The binder, an antibody Fv, covers a largely helical surface of bacterial large ribosomal subunit protein uL29, where charged side chains lie among hydrophobic ones.

Target sequence: MSKIADFKELTIKELEARKSELRHEAFNLRIQQQGGQLEKPHLLRSIRRDAARIETVLAEKRNAAKSAK

Starting Fv: VH: QVQLQQSGPDVVRPGVSVKISCKGSGYDFTDHAMHWVKQSHAKSLEWIGVILPEFEYEKYNQKFKGKAAITVDKSSSTAYLELARLTSEDSAIYYCASDEEYGPMAYWGQGTSVTVSS VL: DIVLTQSPATLSVTPGDSVSLSCRASQTINIILHWYQQKSHESPRLLIKYATRLESGIPSRFSGSGSGTDFTLSINSVETEDFGMYFCQQGRMFLSTFGAGTKLELK

Computed backbone of the complex, before any changes:
Amino acid sequence: MSKIADFKELTIKELEARKSELRHEAFNLRIQQQGGQLEKPHLLRSIRRDAARIETVLAEKRNAAKSAK
Amino acid sequence: QVQLQQSGPDVVRPGVSVKISCKGSGYDFTDHAMHWVKQSHAKSLEWIGVILPEFEYEKYNQKFKGKAAITVDKSSSTAYLELARLTSEDSAIYYCASDEEYGPMAYWGQGTSVTVSS
Amino acid sequence: DIVLTQSPATLSVTPGDSVSLSCRASQTINIILHWYQQKSHESPRLLIKYATRLESGIPSRFSGSGSGTDFTLSINSVETEDFGMYFCQQGRMFLSTFGAGTKLELK
Repeated sequence: MSKIADFKELTIKELEARKSELRHEAFNLRIQQQGGQLEKPHLLRSIRRDAARIETVLAEKRNAAKSAK
Repeated sequence: QVQLQQSGPDVVRPGVSVKISCKGSGYDFTDHAMHWVKQSHAKSLEWIGVILPEFEYEKYNQKFKGKAAITVDKSSSTAYLELARLTSEDSAIYYCASDEEYGPMAYWGQGTSVTVSS
Repeated sequence: DIVLTQSPATLSVTPGDSVSLSCRASQTINIILHWYQQKSHESPRLLIKYATRLESGIPSRFSGSGSGTDFTLSINSVETEDFGMYFCQQGRMFLSTFGAGTKLELK
């Protein structure tokens, strides 16, 4: 999984697209977990953590954009 | 420098299995997904599947379920593709590729030729 | 499954020509589309990521555009080293697909 430093190299549009993919995959894994079929529960936790890291980076980039104007 | 070094070419008989290796160096192997891609005589690329080494979580293209098995050895930074019950349709060049930031395949191995001969 | 349709299948040009290669997705993939070049006897090489972002070390004559379902790779003033195959890829994390490719060849 990517570290927060790797996410800082992405643009806002790239981060938004990546977040959408992580939300989609987290939803799929939750369905598997609810059905008792999730063999790798640590994966779901890690995907949620990466989504949170992306949200932090998005907030920083959006704030920087406001300060520039 | 990131390098993906694949095992050498294989010529095998129909019905047997082959296992291709891909050793990654110059980066944190466990932090990046490893993909496998087939290139047939038509020069088309087909995505076989992916593994996340940290979790040993793999996912496959539906077309390759039952044919391909992707594994890793984290201690040697090596990914493997095993192809079962080979037929002439499995003759191709097989690439490993490491992703960048969850998607772009930024680094590619040199390819491994598999030839299935009667 | 997301199908990527590349056109044309073959593009014959003279060095110095400017060309555009098309990739159309069967459903929206936002901007998660990547372009690869493959020269004869070589592995694929990442050219463009996220539809428009040029990979480090790639000449600026290459550019990408599009979002959603319609994507274009443009080469301004083709050089002889550019001949080969070009593939688009939808870069979803756990299920990826490639287009069939466009062959760029000398006229």

Every effect described here comes from computed structures and their computed ranking, and none has been confirmed by experiment. Residues are numbered sequentially along each chain, not by an antibody scheme.

## Candidate 1

Heavy-chain Leu52Phe/Tyr102Asp with light-chain Tyr50Leu is predicted to bind far more loosely than the starting design. Heavy-chain Tyr102 originally rests against target Met1, Phe7, Arg18, Leu22 and Asp50, hydrogen bonding to Arg18 and Asp50. Light-chain Tyr50 also bonds to target Arg18, while heavy-chain Leu52 only grazes the surface. The candidate cannot be placed reliably, plausibly because both tyrosines are gone.

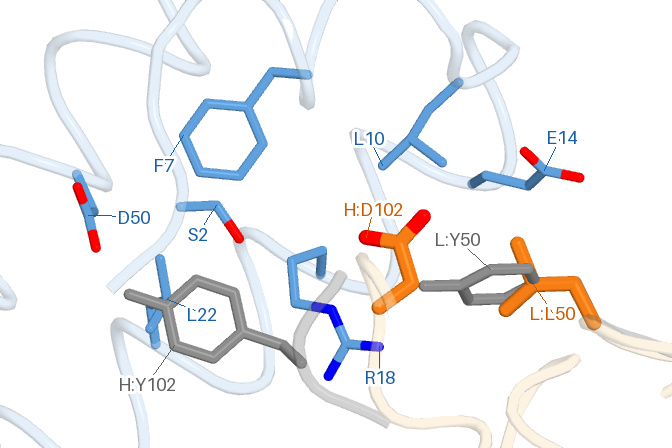
Heavy-chain Tyr102Asp and light-chain Tyr50Leu overlaid on the earlier pose near target Arg18 and Asp50, with old side chains gray, new ones orange and target residues blue. In every panel, a dashed line is a polar contact in that particular model; some don't hold up in repeat predictions, and the text doesn't count them.

## Candidate 2

For heavy-chain Tyr102Lys, the computed call is that binding is sharply down. This single CDR-H3 swap leaves no dependable binding position. A positive charge might seem to suit target Asp50, but lysine apparently cannot replace the ring's broad packing and its hydroxyl.

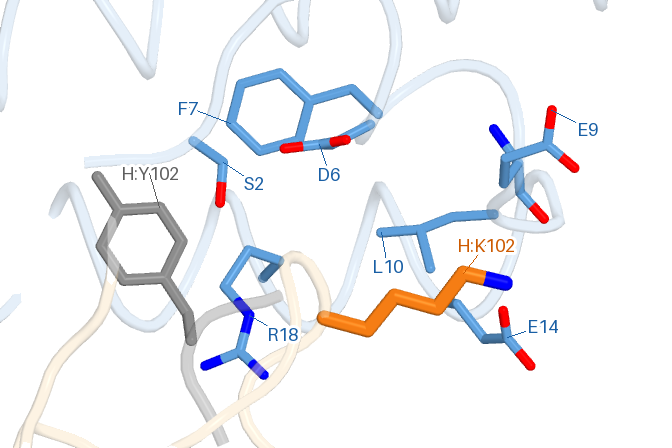
Heavy-chain Tyr102Lys overlaid on the earlier pose near target Phe7 and Arg18.

## Candidate 3

In silico, heavy-chain Glu101Val/Tyr102Glu with light-chain Phe94Ile should greatly lower affinity. Besides the tyrosine, it replaces heavy-chain Glu101, which touches target Leu10 and Arg18, and light-chain Phe94, which lies against target Glu25 and Ile47. The new contacts are uncertain, though a glutamate at position 102 could repel target Asp50.

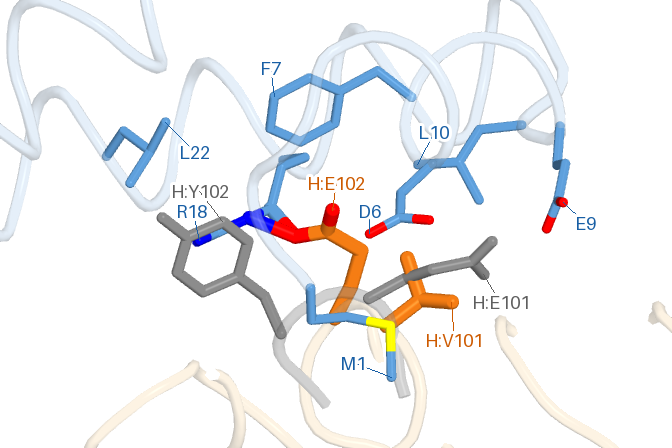
Heavy-chain Glu101Val/Tyr102Glu with target Phe7, Leu10 and Arg18.

## Candidate 4

Heavy-chain Tyr102Gln with light-chain Arg53Gln/Met93Ile is modelled as far looser than the running best. No trustworthy pose emerges. Glutamine supplies neither the tyrosine's ring nor the charge for light-chain Arg53's salt bridge to target Glu14, so either loss could contribute.

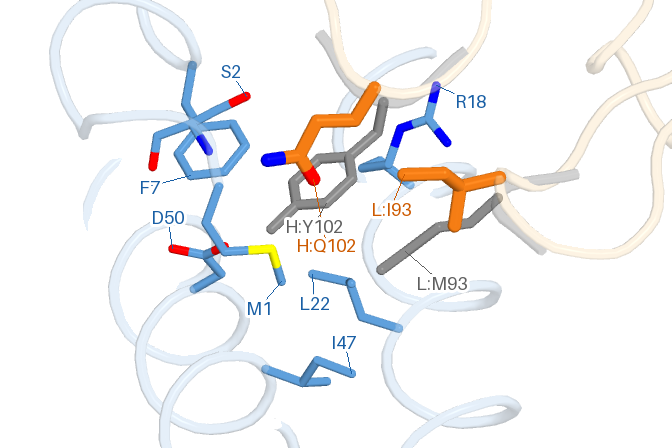
Heavy-chain Tyr102Gln and light-chain Met93Ile on the earlier pose, with target Leu22, Ile47 and Asp50.

## Candidate 5

The call for heavy-chain Asp31Arg with light-chain Arg53Met/Phe94Tyr is a steep drop in predicted binding. Placement is unreliable even with heavy-chain Tyr102 intact. Methionine cannot form the salt bridge to target Glu14, and the new arginine sits at a position bordering target Lys3, but the swaps cannot be judged separately.

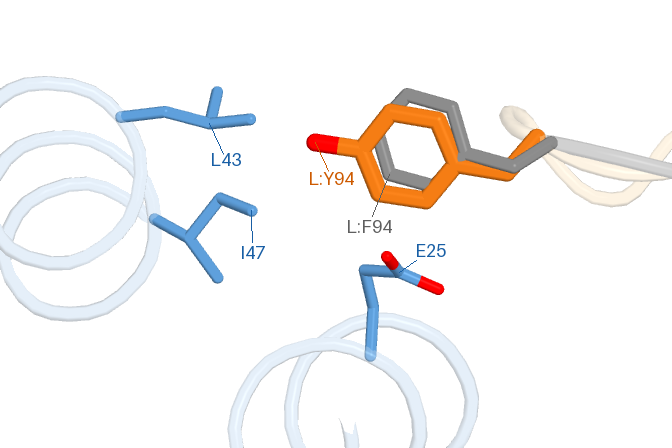
Light-chain Phe94Tyr on the earlier pose, with target Glu25, Leu43 and Ile47.

## Candidate 6

By computation, heavy-chain Asp31Glu/Tyr102Asp/Gly103Asn should weaken affinity greatly. Heavy-chain Asp31 and Gly103 hardly reach the target beforehand, so trading the well-packed tyrosine for a short acid is the likeliest cause. The new pose is too uncertain to confirm this.

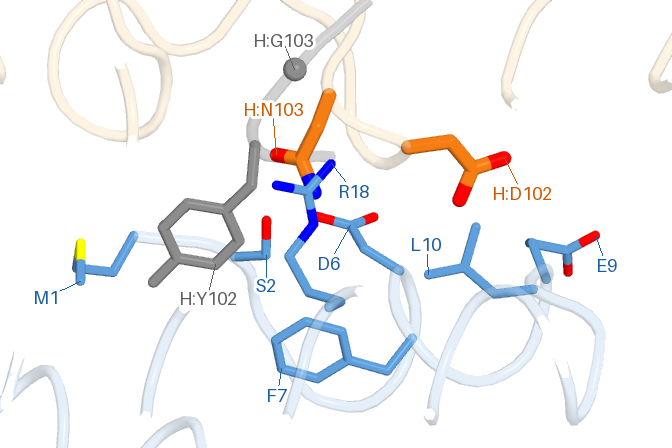
Heavy-chain Tyr102Asp/Gly103Asn on the earlier pose, with target Phe7, Leu10 and Arg18.

## Candidate 7

Light-chain Tyr50Ile/Met93Phe is expected to bind far more loosely than the running best, still the starting design. Light-chain Tyr50 covers target Leu10 and Glu14, and isoleucine cannot repeat its hydrogen bond to Arg18. A rigid ring may also fit poorly where methionine meets target Leu22 and Ile47. No reliable pose is available to test either idea.

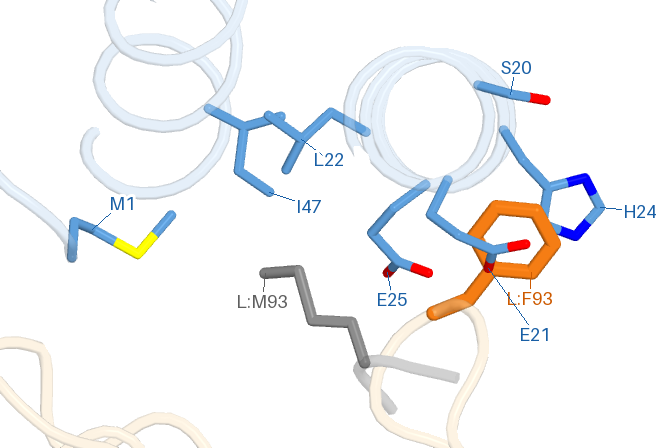
Light-chain Met93Phe on the earlier pose, with target Glu21, Leu22 and Ile47.

## Candidate 8

For heavy-chain Glu100Lys with light-chain Met93Leu/Phe94Leu, predicted binding is up. Light-chain Leu93 gives up packing against target Leu22 and Ile47 and gains a backbone hydrogen bond to Glu21. Light-chain Leu94 keeps target Glu25 but loses Ile47. Heavy-chain position 100 has no consistent contact before or after, though a positive charge may suit the site's many acids. All three swaps enter the running best.

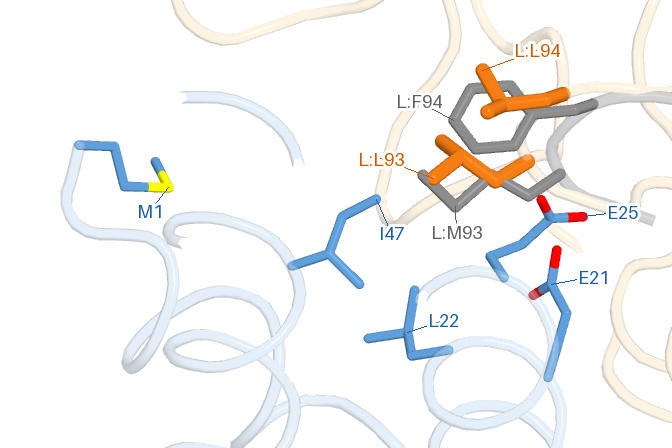
Light-chain Met93Leu/Phe94Leu with target Glu21, Leu22, Glu25 and Ile47.

## Candidate 9

In silico, heavy-chain Phe55Tyr with light-chain Ile32Met/Leu93Ile should cut affinity sharply. Heavy-chain Tyr55 retains the old contacts and adds a hydrogen bond to target Ser46. Light-chain Ile93 keeps the bond to target Glu21, while light-chain Met32 loses touch with target Arg18. These small changes do not explain so large a drop.

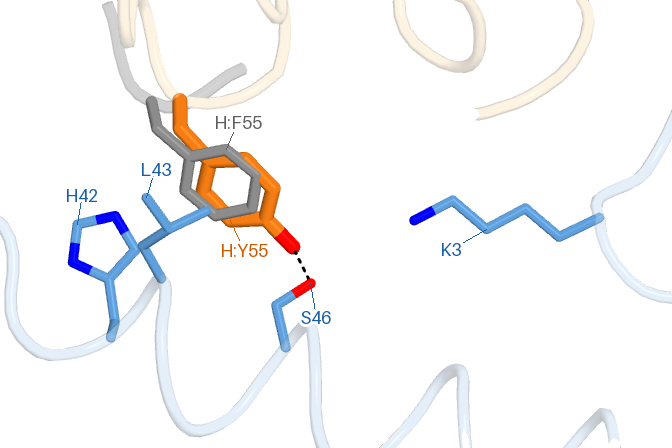
Heavy-chain Phe55Tyr with target His42, Leu43 and Ser46.

## Candidate 10

Light-chain Gly91Tyr is predicted to be looser than the running best. Glycine makes a backbone hydrogen bond to target Arg18, whereas tyrosine only brushes that residue. The bulky side chain probably disturbs the close approach this bond needs.

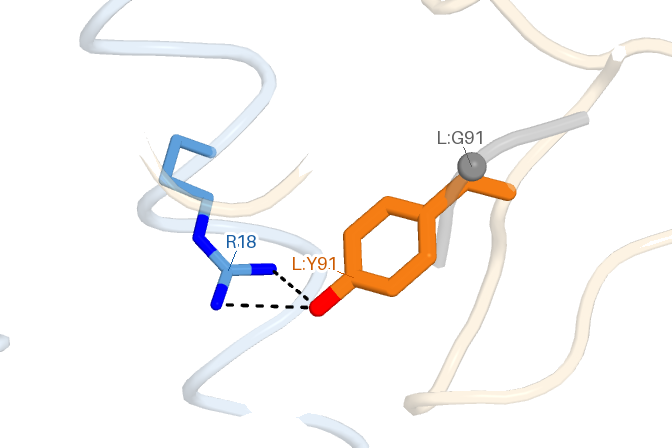
Light-chain Gly91Tyr with target Arg18.

## Candidate 11

The computed call for light-chain Tyr50Arg is that binding falls steeply. The ring that covers target Leu10 and Glu14 and bonds to Arg18 is gone, and no convincing pose remains. Arginine could in principle pair with target Glu14, but lost packing and repulsion from Arg18 may outweigh that.

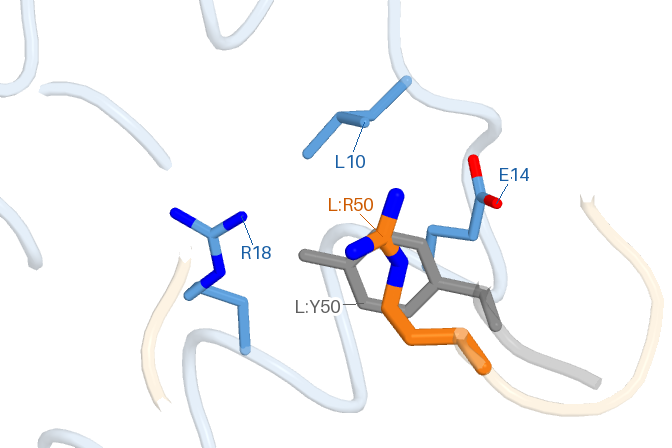
Light-chain Tyr50Arg with target Leu10, Glu14 and Arg18.

## Candidate 12

As modelled, heavy-chain Phe55Leu/Gly103Leu should raise affinity. Heavy-chain Leu55 stays against target His42 and Leu43 but leaves Ser46, and the backbone bond to target Lys40 passes to heavy-chain Glu56. Heavy-chain position 103 now skims target Leu10 instead of Arg18. CDR-H2 may be settling more favorably, though neither swap is isolated. Both carry forward.

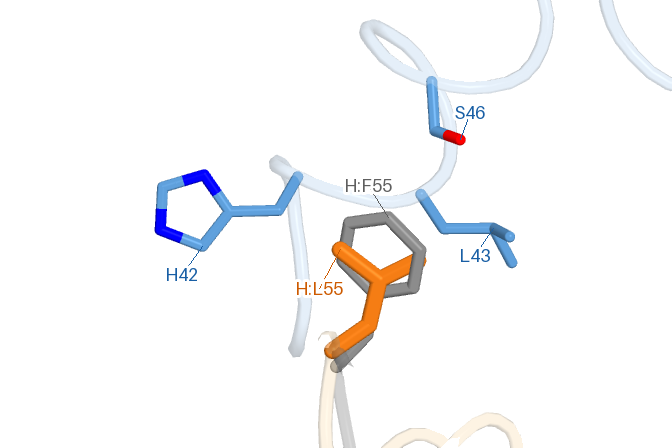
Heavy-chain Phe55Leu with target His42, Leu43 and Ser46.

## Candidate 13

Heavy-chain Glu101Ile is predicted to bind more tightly than the running best. By this stage the glutamate sits near target Asp50, acid against acid. Isoleucine removes that charge and packs against target Met1, which heavy-chain Leu55 now reaches too. Less repulsion and more hydrophobic contact seem to outweigh light-chain Arg92's lost packing with target Glu21. The swap is kept.

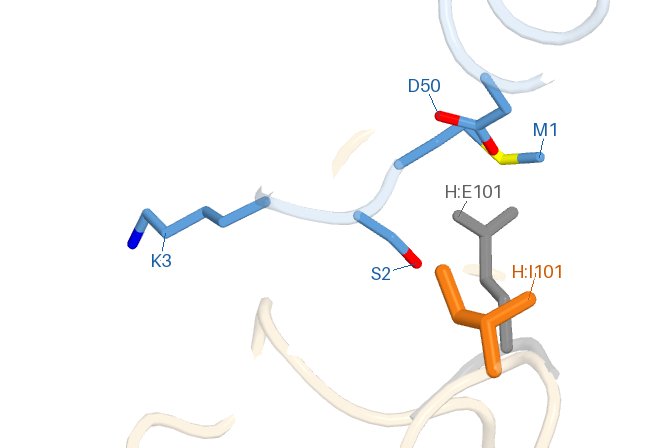
Heavy-chain Glu101Ile with target Met1 and Asp50.

## Candidate 14

For heavy-chain Leu55Phe/Ile101Asp, expected binding is far down. Phenylalanine recovers its earlier contacts, but both positions let go of target Met1, and the aspartate lies near the like-charged target Asp6. Heavy-chain Asp31 also loses a salt bridge to target Lys3, and heavy-chain Glu54 a hydrogen bond to the target Met1 backbone. Releasing the target's N-terminus is a plausible cause.

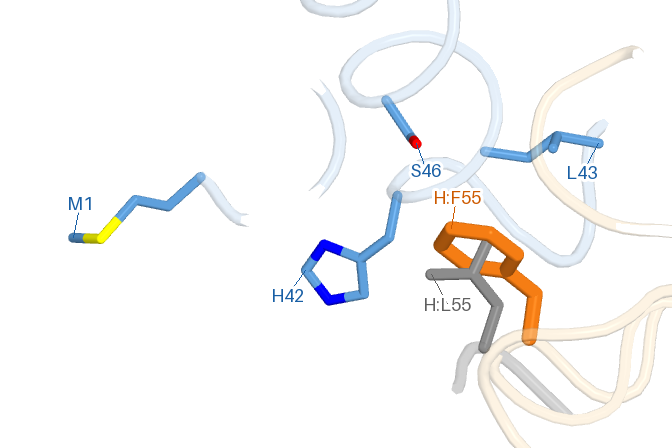
Heavy-chain Leu55Phe with target Met1, His42, Leu43 and Ser46.

## Candidate 15

In silico, heavy-chain Lys100Arg/Tyr102Leu should lower affinity. The lysine by now forms a salt bridge with target Asp6, which arginine preserves. Leucine keeps target Phe7 and Arg18 but loses Ser2, Leu22 and the hydrogen bond to Asp50, making the missing tyrosine the likelier cause.

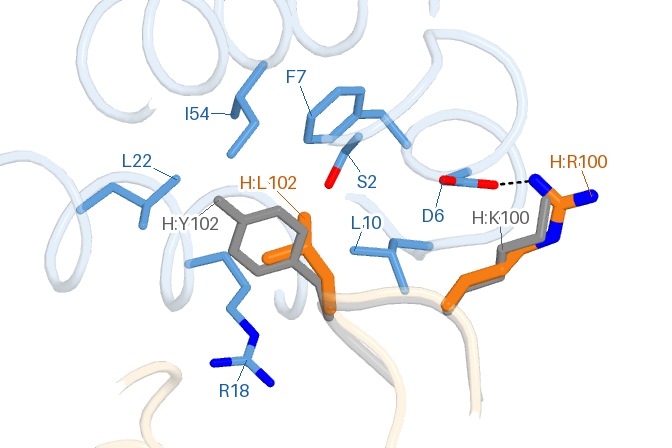
Heavy-chain Lys100Arg/Tyr102Leu with target Asp6, Phe7, Arg18 and Leu22.

## What the target wants

The overall best is candidate 13, predicted to bind far better than the start. It carries heavy-chain Phe55Leu/Glu100Lys/Glu101Ile/Gly103Leu and light-chain Met93Leu/Phe94Leu.

Final Fv: VH: QVQLQQSGPDVVRPGVSVKISCKGSGYDFTDHAMHWVKQSHAKSLEWIGVILPELEYEKYNQKFKGKAAITVDKSSSTAYLELARLTSEDSAIYYCASDKIYLPMAYWGQGTSVTVSS VL: DIVLTQSPATLSVTPGDSVSLSCRASQTINIILHWYQQKSHESPRLLIKYATRLESGIPSRFSGSGSGTDFTLSINSVETEDFGMYFCQQGRLLLSTFGAGTKLELK

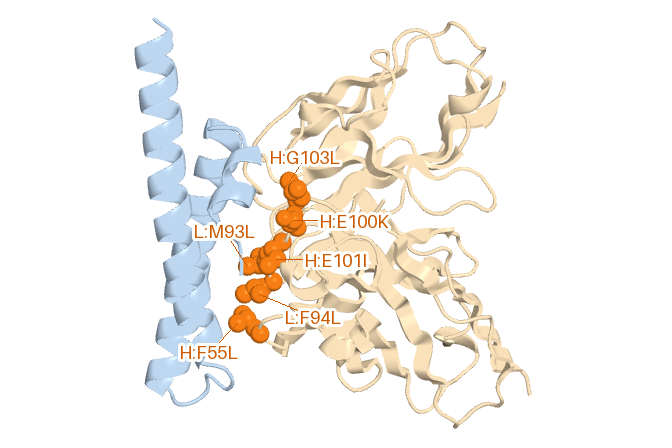
The whole final complex, with the target pale blue, the binder pale orange and side chains that differ from the start as orange spheres.

The predictions favor surrounding target Arg18 with tyrosines at heavy-chain 102 and light-chain 50 and a glycine at light-chain 91. They also favor a hydrophobic side chain at heavy-chain 101, against target Met1. Single swaps support each of these choices.

With evidence only from combined swaps, they favor leucines at heavy-chain 55 and 103 and light-chain 93 and 94, and positive charges at heavy-chain 100 and light-chain 53, facing target Asp6 and Glu14 respectively. They disfavor replacing either tyrosine, adding bulk at light-chain 91, and placing acids in CDR-H3 near target Asp6 or Asp50.